A proline sits within a helix of our target, a DUF4286 domain-containing protein from Bacteroidota, and the starting nanobody gathers aromatic rings around it. Nothing here has been measured: structures and effects on binding alike are a model's predictions.

Target: MLIFNTTYLVENEFYPQWINWVQESLIPFMMSTAGFSEPQIAKVLSGESVKETSYSVQFKISDKNALNDWMRQYGEDFAKLCSANFGNHVLFFSTMLELINDDK

Starting nanobody: QVQLQESGGGLVQAGGSLRLSCAASGNINDFILFGWYRQAPGKEREFVAGIRDDDTNYADSVKGRFTISRDNAKNTVYLQMNSLKPEDTAVYYCAAYSTDGGRAYWGQGTQVTVSS

Numbering runs sequentially along each chain, not by an antibody scheme. The proline is target P28, and the rings are binder Y37, Y97 and W106. Mutations are always in the binder, and each mutant is built from and compared with the reference, the best design so far.

## Mutant 1

Binder D53 in CDR2 and D100 in CDR3 have no lasting target contact, while G101 grazes target A84. What do D53R, D100E and G101Y do together?

Result: The predicted effect is positive, and this becomes the reference. R53 stays free, E100 brushes target A84, and Y101 brushes A84 and N85. Binder T99 now packs against target D77 and K80, while binder L33 leaves target S32. CDR3 may settle differently, but no single mutation can take the credit.

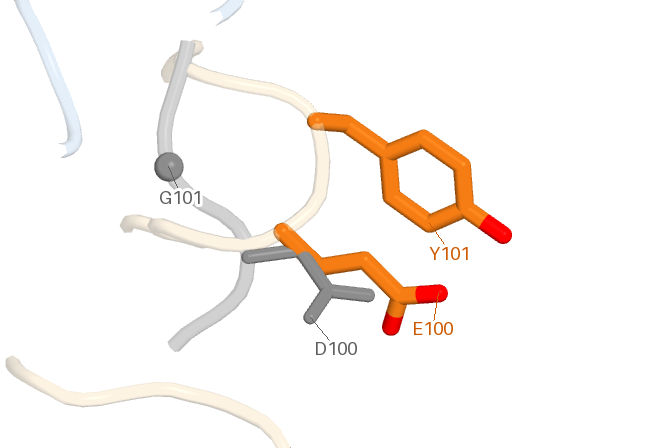
G101Y and D100E, with the old binder overlaid on the new pose; old side chains are gray, new ones orange, and target residues, where drawn, blue. These views use one predicted model apiece and draw its polar contacts as dashes; the discussion ignores those that don't recur across predictions.

## Mutant 2

Binder I32 in CDR1 rests against target F29 and D77. What happens when I32V trims it by one carbon?

Result: The mutation is predicted to stabilize the complex and is kept. V32 still meets target D77 but not F29, so the contacts do not explain the gain.

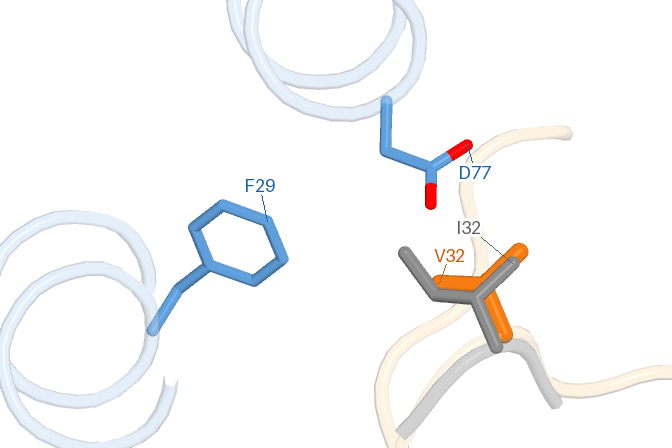
I32V beside target F29 and D77.

## Mutant 3

Binder L33 in CDR1 lies against target F29, and the backbone of G102 in CDR3 hydrogen-bonds to target W21 and N85. How do L33I and G102N fare?

Result: This is a far poorer predicted binder, and the reference stands. No reliable pose emerges. Isoleucine branches nearer the backbone and asparagine needs more room than glycine; either could be responsible.

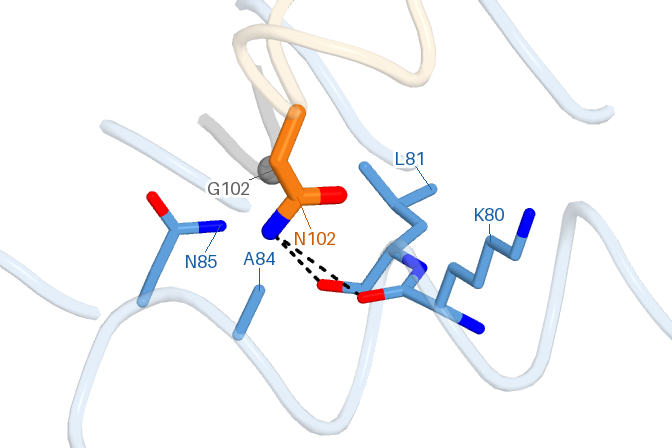
G102N with target K80, L81, A84 and N85.

## Mutant 4

Binder T99 in CDR3 packs against target D77 and K80. What follows when T99S keeps the hydroxyl and drops the methyl?

Result: The predicted effect is strongly negative, so threonine stays. S99 has the same partners, but binder Y97 loses its hydrogen bond to the target F29 backbone. Binder L33 gains contact with target S32 and T33, and binder Y37 bonds to S32. The cost may come from this wider rearrangement.

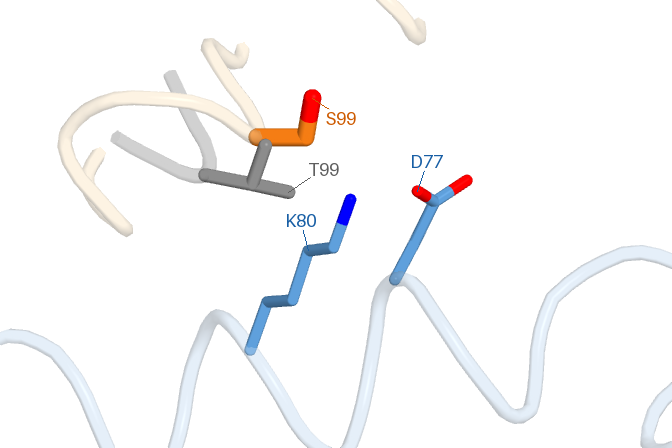
T99S beside target D77 and K80.

## Mutant 5

Binder L33 meets target F29, binder T99 meets target D77 and K80, and R103 in CDR3 skims target S25, L81 and N85. What should we expect from L33S, T99M and R103D?

Result: The set is predicted to be very harmful and is dropped. The nanobody cannot be placed with confidence. Lost hydrophobic packing, a longer side chain and a reversed charge are all possible causes.

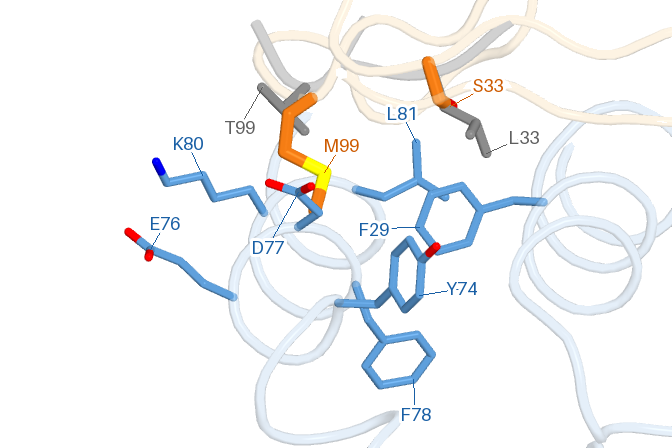
T99M and L33S overlaid on the reference pose, near target F29, Y74, D77 and K80.

## Mutant 6

Binder V32 touches target D77, while the binder's G102 backbone holds target W21 and N85. Where do V32K and G102M take us?

Result: They are predicted to destabilize the complex greatly, and neither is kept. Lysine could in principle pair with target D77, but there is no trustworthy pose to show it. Either long side chain might crowd the interface.

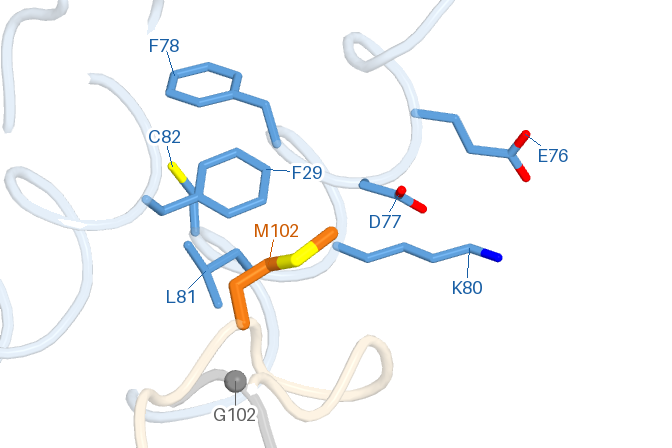
G102M overlaid on the reference pose, near target F29, D77, F78 and L81.

## Mutant 7

Binder R52 in CDR2 forms a salt bridge with target D77, leans on Y74 and bonds to the Q73 backbone. Binder Y97 in CDR3 covers target P28 and F29 and bonds to their backbone, while binder G102 holds target W21 and N85. What comes of R52Y, Y97Q and G102S?

Result: The mutant is a much poorer predicted binder and is set aside. Its placement is uncertain. A charge, an aromatic ring and a glycine are replaced at once, so their effects cannot be separated.

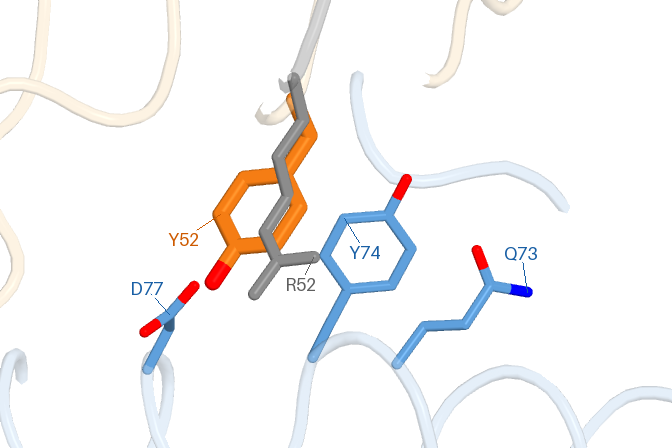
R52Y overlaid on the reference pose, with target Q73, Y74 and D77.

## Mutant 8

Binder N57 in CDR2 hydrogen-bonds to the target's S32 backbone and Y74, and touches A34. Binder R103 only skims target S25, L81 and N85. How does the complex respond to N57Y with R103K?

Result: The predicted effect is sharply negative, leaving the reference unchanged. No dependable pose is found. Since lysine preserves the charge at a light contact, the bulky tyrosine is the likelier cause, though it is not tested alone.

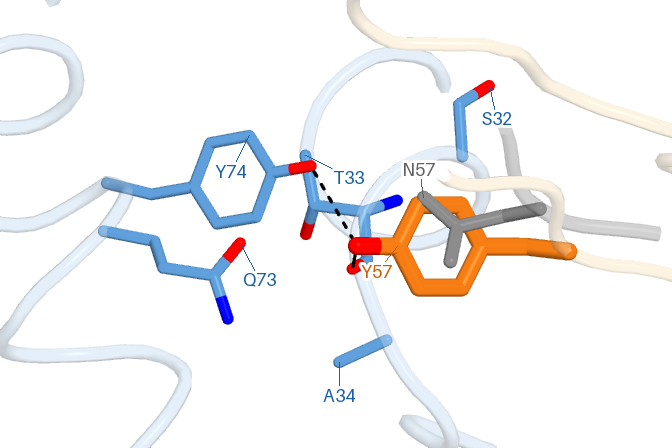
N57Y with target S32, T33, A34, Q73 and Y74.

## Mutant 9

Binder D54 in CDR2 has no regular partner, whereas Y97 packs against target P28 and F29 and hydrogen-bonds to their backbone. What is the effect of D54T with Y97I?

Result: The pair is predicted to be helpful and enters the reference. I97 packs against target F29, and binder L33 moves from F29 to target S32. Tyrosine's hydrogen bonds appear dispensable when a hydrophobic side chain remains, although the gain could also come from removing the charge at binder position 54.

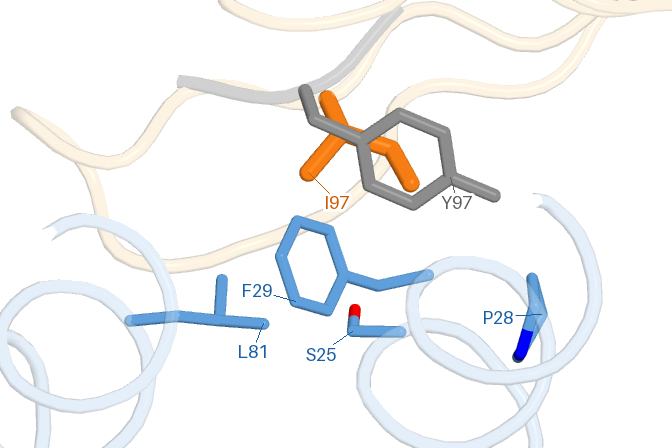
Y97I among target S25, P28, F29 and L81.

## Mutant 10

Binder G102 reaches target W21 and N85 through its backbone. What does G102L do on its own?

Result: It is predicted to destabilize the complex severely, and glycine stays. The mutant has no convincing pose. Probably the backbone must approach too closely to leave room for a side chain, or must bend in a way that favors glycine.

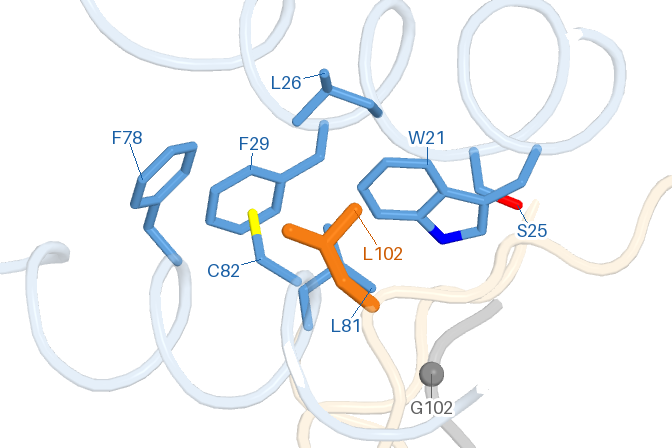
G102L overlaid on the reference pose, near target W21, S25, F29 and L81.

## Mutant 11

Binder S98 in CDR3 makes only glancing contact with target L81. What happens when S98W puts a large ring there?

Result: This is predicted to be very harmful and is not kept. W98 finds no stable partner. Binder T99 trades target K80 for F29, and binder D55 loses a hydrogen bond to target Y74. The ring seems to disturb the fit without adding packing of its own.

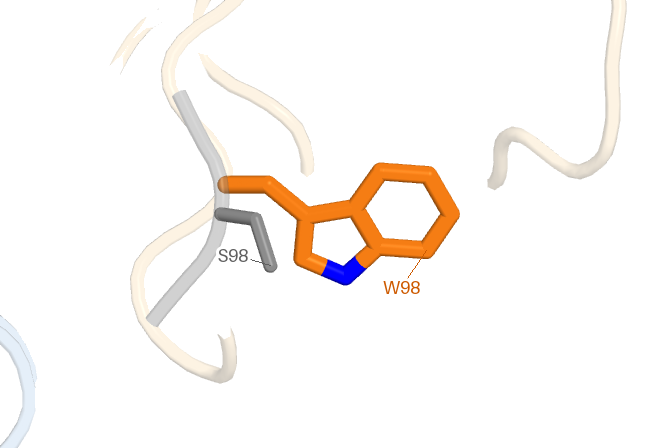
S98W, with no target residue near enough to be drawn.

## Mutant 12

Binder T99 still rests against target D77 and K80, and the reference now carries T54 and I97. What does T99S do here?

Result: This time it gives a better predicted binder, which becomes the reference. S99 both touches and hydrogen-bonds to target D77. Binder V32 gains target Y74, binder R52 gains target S32, and binder R53 bonds to the target Q73 backbone. The earlier D54T and Y97I pair apparently changes what suits this position, perhaps by letting serine's hydroxyl line up with the carboxylate.

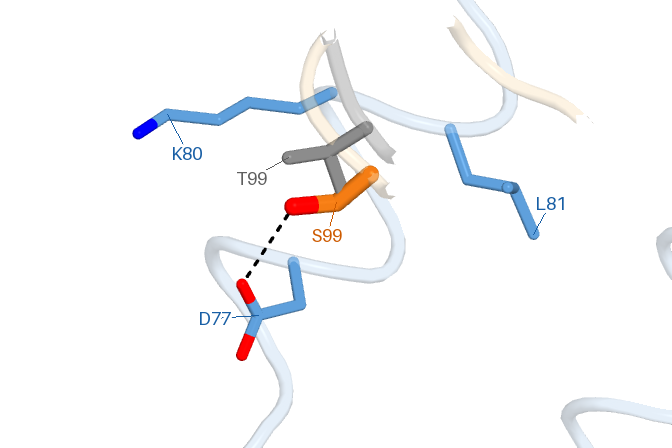
T99S with target D77, K80 and L81.

## Mutant 13

Binder R52 now bonds to target T33 and the S32 backbone, and lies against S32 and Y74. Binder S98 grazes target L81, and binder S99 bonds to target D77. How do R52K, S98W and S99R turn out?

Result: Their predicted effect is heavily negative, and all are discarded. The pose is unresolved. S98W, already unfavorable alone, may be enough, but the other mutations could also break hydrogen bonds despite offering positive charge.

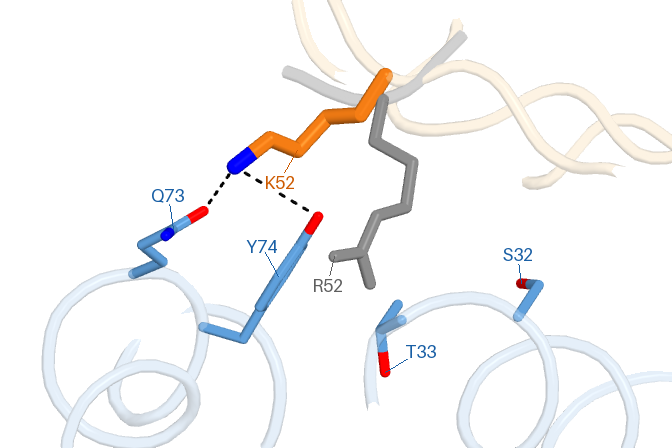
R52K with target S32, T33, Q73 and Y74.

## Mutant 14

Binder R52 engages target S32, T33 and Y74. Binder R53 now has the salt bridge to target D77, along with contacts to Q73 and Y74, and binder G102 holds target W21 and N85. What about R52H, R53T and G102I?

Result: Together they are predicted to destabilize the complex greatly, so the reference holds. No clear pose emerges. Isoleucine may fail as leucine does at position 102, and the shorter CDR2 side chains probably cannot match arginine's reach.

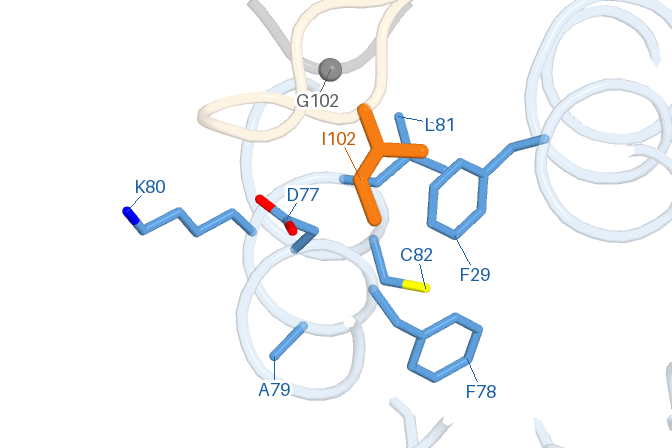
G102I overlaid on the reference pose, near target F29, D77, F78 and L81.

## Mutant 15

Binder N57 bonds to the target S32 backbone, binder E100 forms a salt bridge with target K80, and binder G102 bonds to target W21 and N85. Which way do N57F, E100G and G102K move the prediction?

Result: The combination is predicted to be highly harmful and is left behind. Without a reliable pose we can only infer why: phenylalanine lacks asparagine's amide, glycine cannot form the salt bridge, and lysine may crowd the loop.

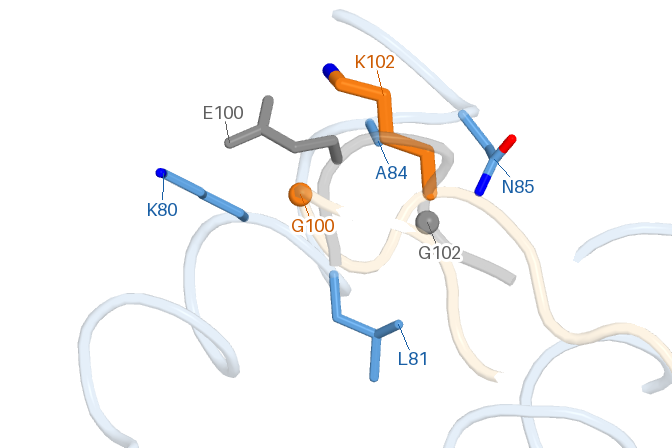
G102K and E100G overlaid on the reference pose, with target K80, L81, A84 and N85.

## Mutant 16

Binder N57 hydrogen-bonds to the backbone of target S32. What happens when N57Q moves the same amide one carbon farther out?

Result: We get a far poorer predicted binder, and asparagine stays. The mutant cannot be confidently positioned. Since the chemical group is unchanged, length probably matters, which would also fit the tyrosine and phenylalanine mutants.

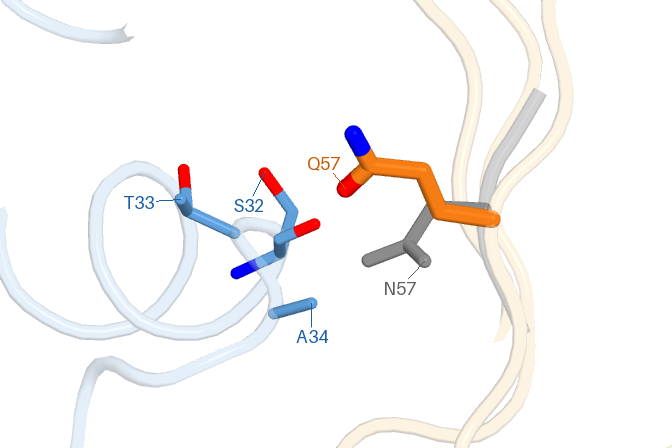
N57Q overlaid on the reference pose, with target S32, T33 and A34.

## What does this target want?

The best design is mutant 12, a far better predicted binder than the start, with a confidently modelled interface. It carries I32V, D53R, D54T, Y97I, T99S, D100E and G101Y.

Final nanobody: QVQLQESGGGLVQAGGSLRLSCAASGNINDFVLFGWYRQAPGKEREFVAGIRRTDTNYADSVKGRFTISRDNAKNTVYLQMNSLKPEDTAVYYCAAISSEYGRAYWGQGTQVTVSS

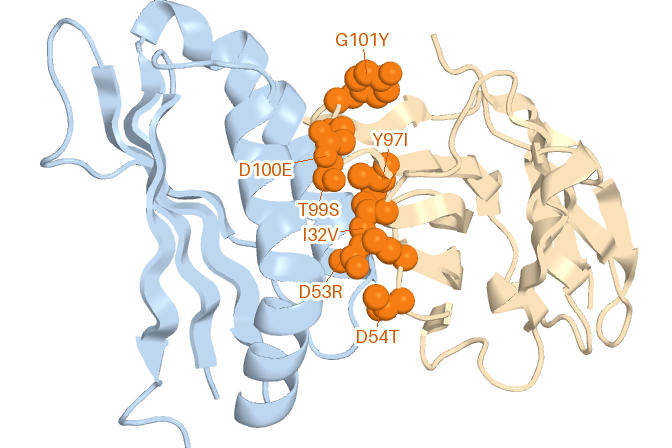
The whole final complex, with the target pale blue, the binder pale orange and side chains that differ from the start as orange spheres.

The predictions favor hydrophobic cover for target P28 and F29, supplied by binder V32 and I97 with framework Y37 and W106. Binder F47 lies against target M31 and S32, and binder R45 pairs with target E24, though no mutant tests these framework contacts.

Along the target helix bearing Q73, Y74, D77 and K80, the favored design offers polar partners. Binder R53 and S99 engage D77, binder E100 pairs with K80, and binder T54 and D55 hydrogen-bond to Y74. Binder R52 spans target S32, T33 and Y74. Of these binder positions, only 99 is tested alone, and serine is favored there only once T54 and I97 are present.

The predictions also favor keeping glycine at binder position 102, a short amide at 57 and a small residue at 98. Every mutant replacing G102 or N57 fares much worse, as do both with tryptophan at 98. Avoid added bulk at these positions, and judge even a conservative mutation in the sequence that will carry it.